A tyrosine sits beside a proline in a loop of our target, a DUF503 domain-containing protein from Candidatus Hakubella thermalkaliphila. Its broad aromatic ring is one of the surfaces on offer to a 92-residue helical minibinder.

Target: MVAVVADVEILLPYSKSLKDKRMIIKSLIDRIGNKGCASISEVDYKDVLQRSRLGIACVSPDSSSANQSIQRIKNKILSKDDVVLLKFEVNFFSL

Starting binder: MLKKAFERLRRIFTENLSEEEKRELLKQALEDVGVDPDVVDEILSAGPDYKIGAQYVLKQIQHRARKGEEGDEKLAKEAEEILKKFKEELEQ

Predicted starting complex, target first:
Amino acid sequence: MVAVVADVEILLPYSKSLKDKRMIIKSLIDRIGNKGCASISEVDYKDVLQRSRLGIACVSPDSSSANQSIQRIKNKILSKDDVVLLKFEVNFFSL
Amino acid sequence: MLKKAFERLRRIFTENLSEEEKRELLKQALEDVGVDPDVVDEILSAGPDYKIGAQYVLKQIQHRARKGEEGDEKLAKEAEEILKKFKEELEQ
């Protein structure tokens, strides 16, 4: 059993208010974590309009599956037009 | 100055510049499009991959030129084309 944790920082170039930011973040979380494939929380910069830090965690049967899952998540972030990926640090934990 | 920011990006990717020169040009491009200084520092500290900062500048150019704030439709199309190439490269 392998857990993967991603420390993710993003920029939100079109966010003009905290309301805009929350809508963009909610949309991104729904894209990534739909149906409980991953746990996602904003862990820093909640009061900053154009920046966010997200913690993402998921559990997989093995290292190959864990890597596939986190790469799918990274690609979903990269494909979202209203964010720019700043940092994507990944740690794997064998349980 | 959207056109000026775009020209700075072009120099980063086409000229034989030192790392310090590339970093300064990227900083100036981010400032030209009105990026918050704290955000500029974060982009520059993320490492030497100028693609992150370039994407941010290009997204600002595309957004503001289409709204008619500065620049023109040709510049917005050029920024869009480069952004598509970045998306393709980052997916692989």

All structures and effects described here come from computer predictions of the interface, not from measurements. Every mutation is in the binder, and each mutant is compared with the parent, the best design so far.

## Mutant 1

The starting binder has no reliable docking position, so its contacts are unknown. What happens with Ala46Ser in helix 3 and Glu91Lys in the tail?

Prediction: Affinity is expected to stay about the same. The binder remains unplaced, and the parent stays.

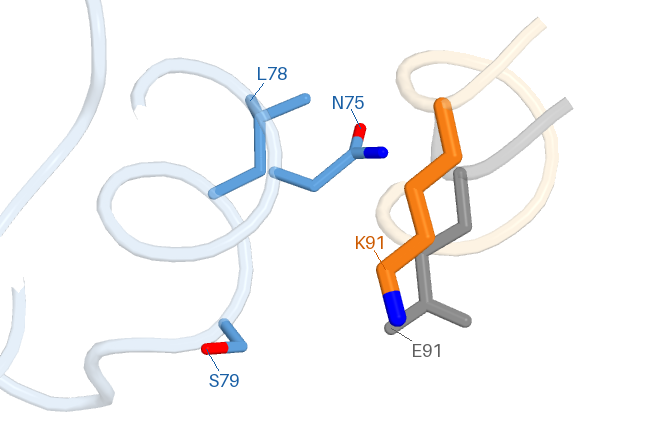
Glu91Lys near target Asn75, Leu78 and Ser79, with the old side chain gray, the new one orange and target residues blue. Only one of the repeated predictions is pictured each time, with dashes for its possible hydrogen bonds; the discussion ignores those that don't recur across predictions.

## Mutant 2

How does helix 4 take Tyr56Leu and Lys59Glu, which remove a ring and reverse a charge?

Prediction: The pair is expected to reduce affinity and is dropped. There are no trustworthy contacts to explain why.

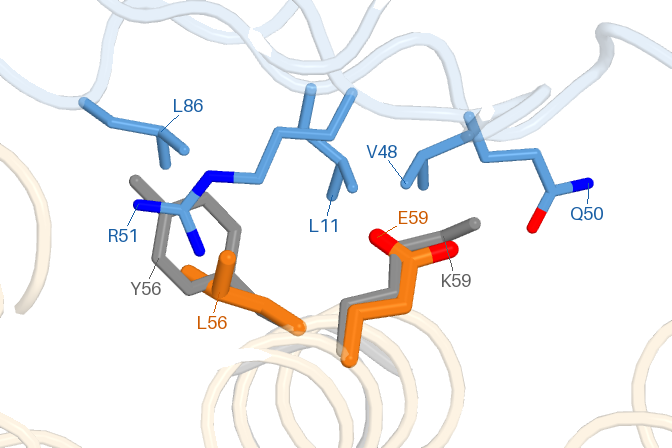
Tyr56Leu and Lys59Glu, old binder overlaid on the new pose, with target Leu11, Gln50, Arg51 and Leu86.

## Mutant 3

What about trimming two polar side chains with Gln62Ala and Glu91Ala?

Prediction: Little change in affinity is expected. Docking is still uncertain, and neither mutation is kept.

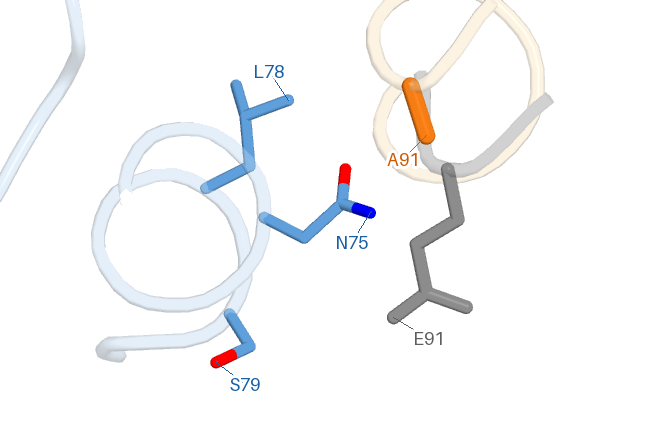
Glu91Ala with target Asn75, Leu78 and Ser79.

## Mutant 4

Ala46Ile adds bulk to helix 3, and Gln60Arg adds positive charge to helix 4. How do they fare?

Prediction: Together they are expected to reduce affinity, for reasons the unsettled structure cannot reveal. The parent stays.

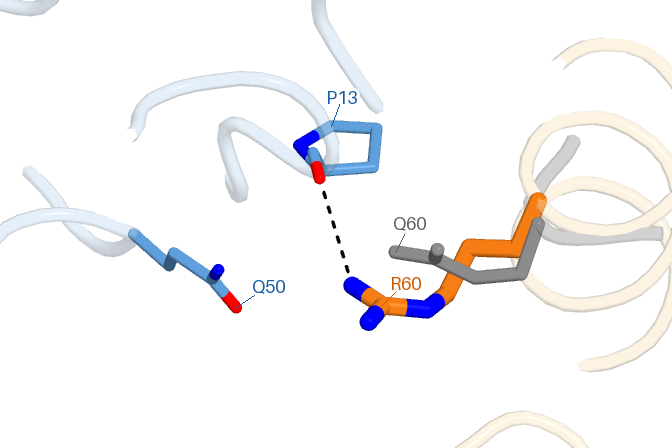
Gln60Arg with target Pro13 and Gln50.

## Mutant 5

What comes of Glu42Ile and His63Tyr, which swap an acid for a hydrocarbon and enlarge a ring?

Prediction: Expected affinity hardly moves. No clear binding mode emerges, and both are set aside.

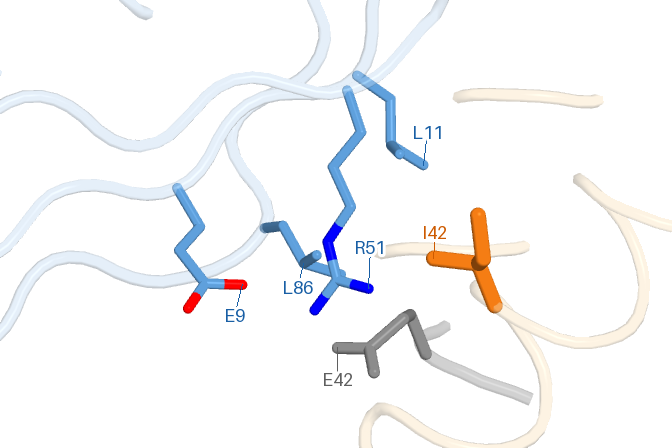
Glu42Ile with target Glu9, Leu11, Arg51 and Leu86.

## Mutant 6

Glu19Leu removes a charge from helix 2, while Lys67Glu reverses one in helix 4. Does it matter?

Prediction: Affinity is expected to remain similar, again without a dependable placement. The starting design is still the parent.

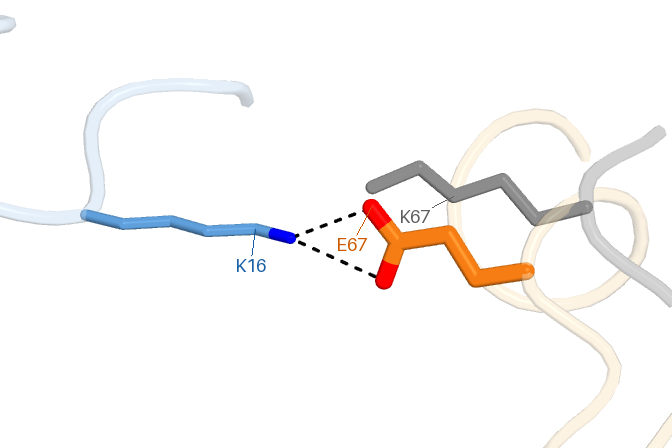
Lys67Glu with target Lys16.

## Mutant 7

Val39Ile adds one carbon in helix 3, and Leu90Ile moves a branch in helix 5. What do these modest changes do?

Prediction: They are expected to enhance affinity, and this mutant becomes the parent. The binder now docks convincingly, with Ile39 against target Leu11 and Gln50, and Ile90 against target Leu78. Isoleucine's extra reach at 39 may help, though the two mutations are not separated here.

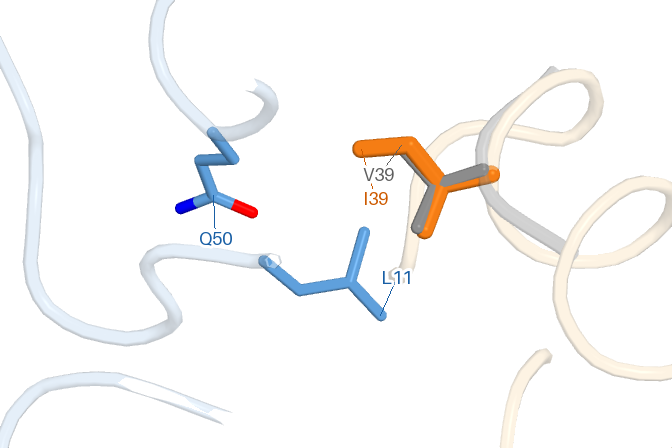
Val39Ile with target Leu11 and Gln50.

## Mutant 8

Binder Lys59 lies against target Pro13, Tyr14 and Val84 and hydrogen bonds to the backbone of target Asp81. Binder Gln62 just grazes that tyrosine. What follows from Lys59Arg and Gln62Trp?

Prediction: This mutant is expected to reduce affinity and is discarded. Docking turns uncertain again. Arginine keeps the charge, but its broad tip may not fit where lysine does, and tryptophan could add crowding.

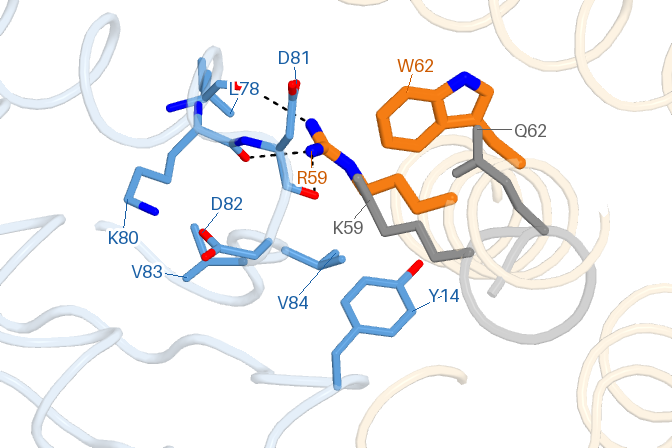
Lys59Arg and Gln62Trp with target Tyr14, Asp81 and Val84, among others.

## Mutant 9

Binder Glu42 rests on target Arg51 and forms a salt bridge with it, but also lies near the like charge of target Glu9. Binder Ala46 brushes target Leu86. How do Glu42Phe and Ala46Gly play out?

Prediction: The swaps are expected to reduce affinity, so the parent stays. The mutant has no reliable placement. Phenylalanine may be too bulky here, and glycine tends to loosen helices.

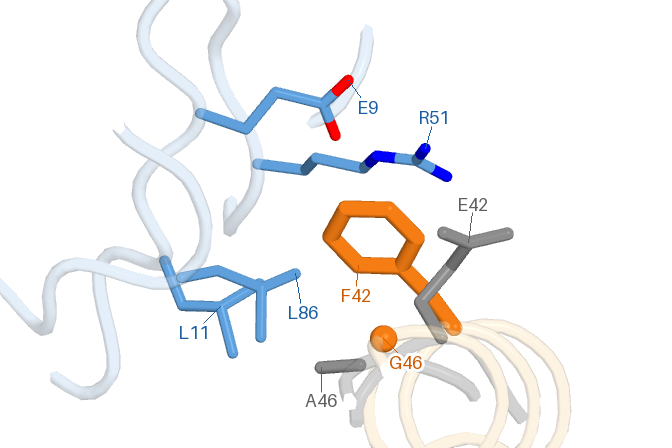
Glu42Phe and Ala46Gly with target Glu9, Leu11, Arg51 and Leu86.

## Mutant 10

Glu42Asn neutralizes the partner of target Arg51, while Lys59Arg replaces the lysine beside target Tyr14. What is their joint effect?

Prediction: They are expected to reduce affinity sharply and are dropped. No dependable docking remains. Both mutants carrying Arg59 have lost ground, which casts suspicion on it, although asparagine is also a poor helix former.

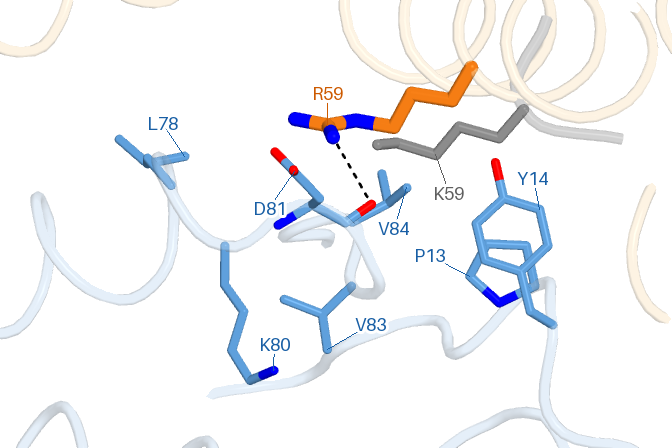
Lys59Arg with target Pro13, Tyr14, Asp81 and Val84, among others.

## Mutant 11

Binder Ile52 contacts target Leu86, and binder Ile90 contacts target Leu78. What if we make Ile52His and Ile90Met?

Prediction: This combination is expected to reduce affinity greatly, and the parent stays. The binder's position becomes unclear. Polar histidine is plausibly a poor partner for leucine, but the flexible methionine could share the blame.

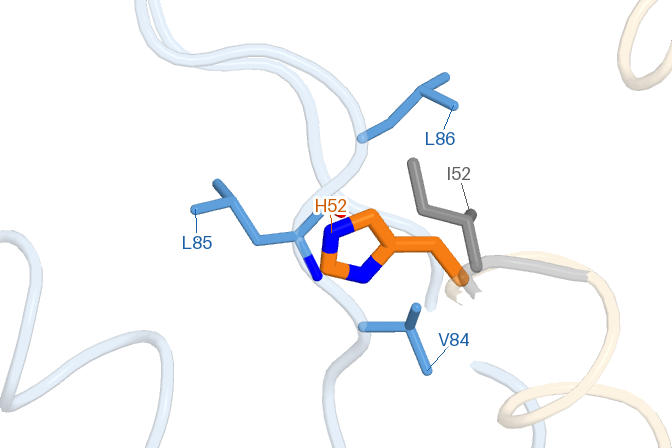
Ile52His, overlaid on the parent's pose, with target Val84, Leu85 and Leu86.

## Mutant 12

Binder Gln60 hydrogen bonds to the backbone of target Pro13, while binder Glu91 has no lasting contact. How does the interface respond to Gln60Leu and Glu91Met?

Prediction: The pair is expected to enhance affinity and gives us a new parent. Leu60 covers target Pro13 and Tyr14, and Met91 reaches target Asn75 and Leu78. Binder Tyr56 also picks up target Val84, while binder Lys59 gives up its contact with target Pro13 and gains backbone hydrogen bonds with target Tyr14 and Lys80. The added nonpolar contact probably outweighs glutamine's lost hydrogen bond.

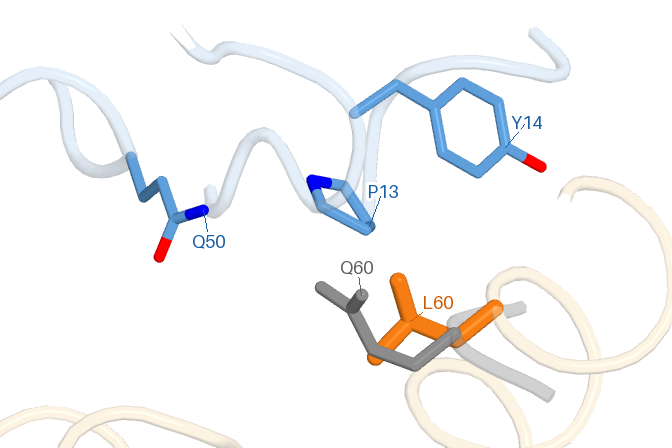
Gln60Leu with target Pro13, Tyr14 and Gln50.

## Mutant 13

Binder Leu60 sits on target Pro13 and Tyr14, and binder Lys87 leans on target Ser79. Where do Leu60Ala and Lys87Leu lead?

Prediction: They are expected to reduce affinity, and neither is kept. Docking is no longer reliable. Alanine may be too short to cover the two rings, and leucine may suit a polar neighbor less well than lysine.

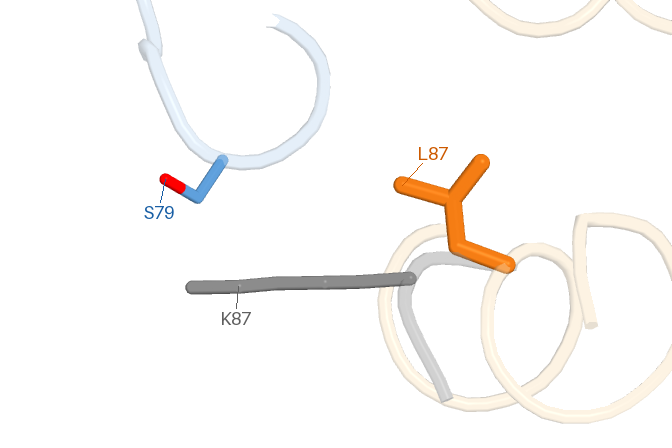
Lys87Leu, overlaid on the parent's pose, with target Ser79.

## Mutant 14

Binder Ile52 meets target Leu86, and binder Tyr56 spans target Leu11, Pro13 and Val84. What do Ile52Met and Tyr56Leu make of this patch?

Prediction: Both replacements are hydrophobic, yet together they are expected to reduce affinity steeply. The binder loses its defined position, and the parent stays. Shape likely matters, since leucine lacks tyrosine's wide, flat face and methionine lacks isoleucine's branch.

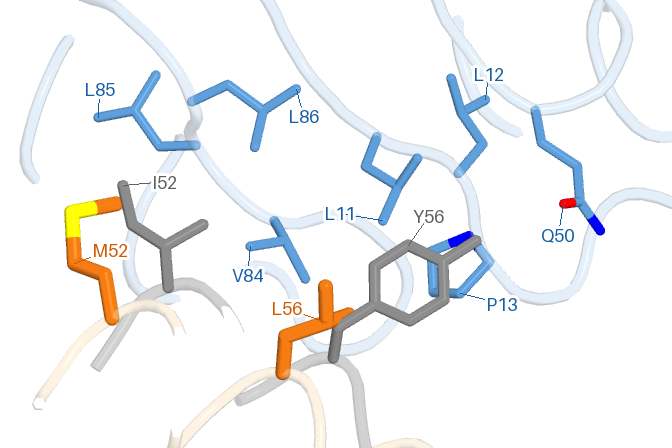
Ile52Met and Tyr56Leu with target Leu11, Pro13, Val84 and Leu86, among others.

## Mutant 15

Binder Ile39 and Tyr56 both press on target Leu11. What is the effect of Ile39Ala with Tyr56Leu?

Prediction: This mutant is expected to reduce affinity markedly and is discarded. Docking is unresolved, perhaps because two shorter side chains leave target Leu11 poorly covered. All three mutants with Leu56 have fared worse, though always with a second mutation.

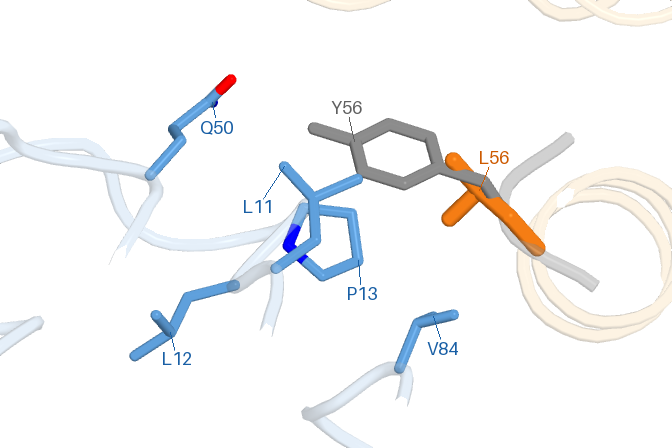
Tyr56Leu with target Leu11, Pro13 and Val84, among others.

## Mutant 16

Binder Glu42 still forms its salt bridge with target Arg51, and binder Ile61 has no consistent target contact. What happens with Glu42Ala and Ile61Val?

Prediction: The pair is expected to enhance affinity substantially, and both carry forward. Ala42 only skims target Arg51 and Leu86, and Val61 stays off the interface. Binder Ala46 now settles against target Leu86. Binder Lys59 regains target Pro13 but loses hydrogen bonds to the backbones of target Lys80 and Val83.

The salt bridge appears dispensable. A small, helix-friendly alanine may let helix 3 sit closer, an advantage that isoleucine, phenylalanine and asparagine would not offer. Val61 could also contribute from within the binder.

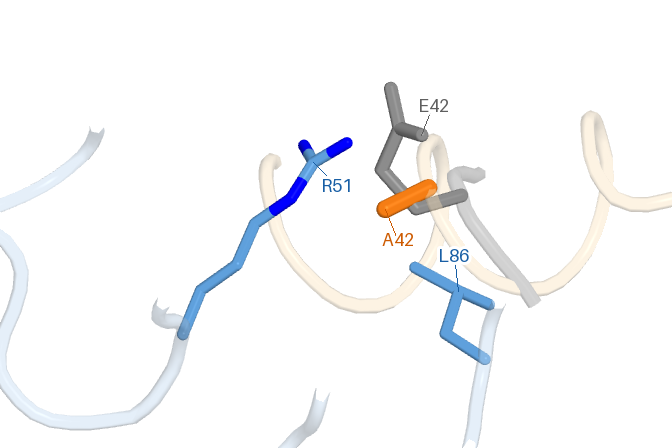
Glu42Ala with target Arg51 and Leu86.

## Mutant 17

Binder Ile90 touches target Leu78. What does Ile90Leu, a return to the starting residue, do alone?

Prediction: The reversal is expected to enhance affinity, making this the parent. Leu90 touches the same target leucine, so the contacts do not explain the gain, though leucine generally suits helices better. In hindsight, Val39Ile probably drove the improvement in mutant 7.

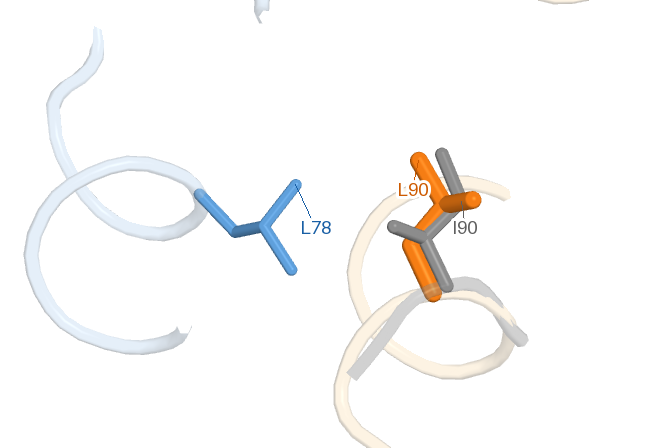
Ile90Leu with target Leu78.

## Mutant 18

Binder Leu75, in helix 5, makes no persistent contact with the target. How does Leu75Ile fare?

Prediction: It is expected to reduce affinity and is not kept. Ile75 does not engage the target either, so the cause may be internal: branching next to the backbone could disturb the helix or its packing.

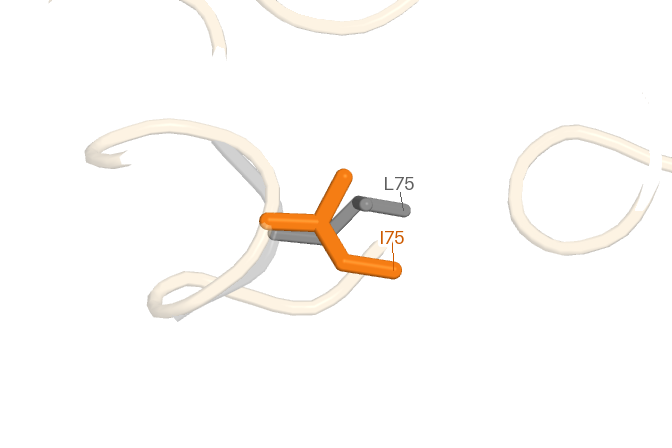
Leu75Ile, with no target residue close enough to draw.

## What this target wants

The best design is mutant 17, which differs from the start by Val39Ile, Glu42Ala, Gln60Leu, Ile61Val and Glu91Met. Its interface is confidently modelled, and its predicted affinity is far higher than the starting binder's.

Final binder: MLKKAFERLRRIFTENLSEEEKRELLKQALEDVGVDPDIVDAILSAGPDYKIGAQYVLKLVQHRARKGEEGDEKLAKEAEEILKKFKEELMQ

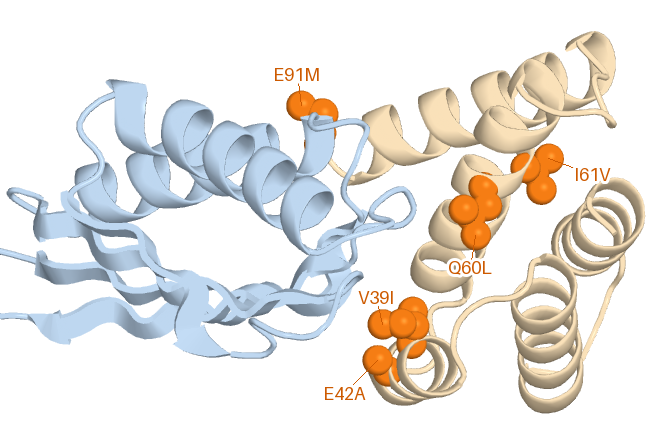
The final complex, with the target pale blue, the binder pale orange and side chains that differ from the start as orange spheres.

The predictions favor close-fitting nonpolar side chains over the target's strands and tyrosine loop. Binder Ile39, Ile43 and Tyr56 surround target Leu11, while binder Ala46 and Ile52 meet target Leu86. Binder Tyr56 and Leu60 cover target Pro13, and binder His63 rests on target Tyr14. Slender Lys59 on the binder lies along target Pro13, Tyr14 and Val84, making backbone hydrogen bonds with target Tyr14 and Asp81.

At the target's helix, the predictions favor binder Leu90 and Met91 against target Leu78, with binder Lys87 touching target Ser79 and forming a salt bridge to target Asp81. They also favor a small alanine at binder position 42, even at the cost of a salt bridge.

They argue against shrinking binder residues 39, 56 or 60, replacing Ile52 or Lys59, or putting isoleucine at 75 or 90. Only those last two preferences come from single mutations, so the others are less certain.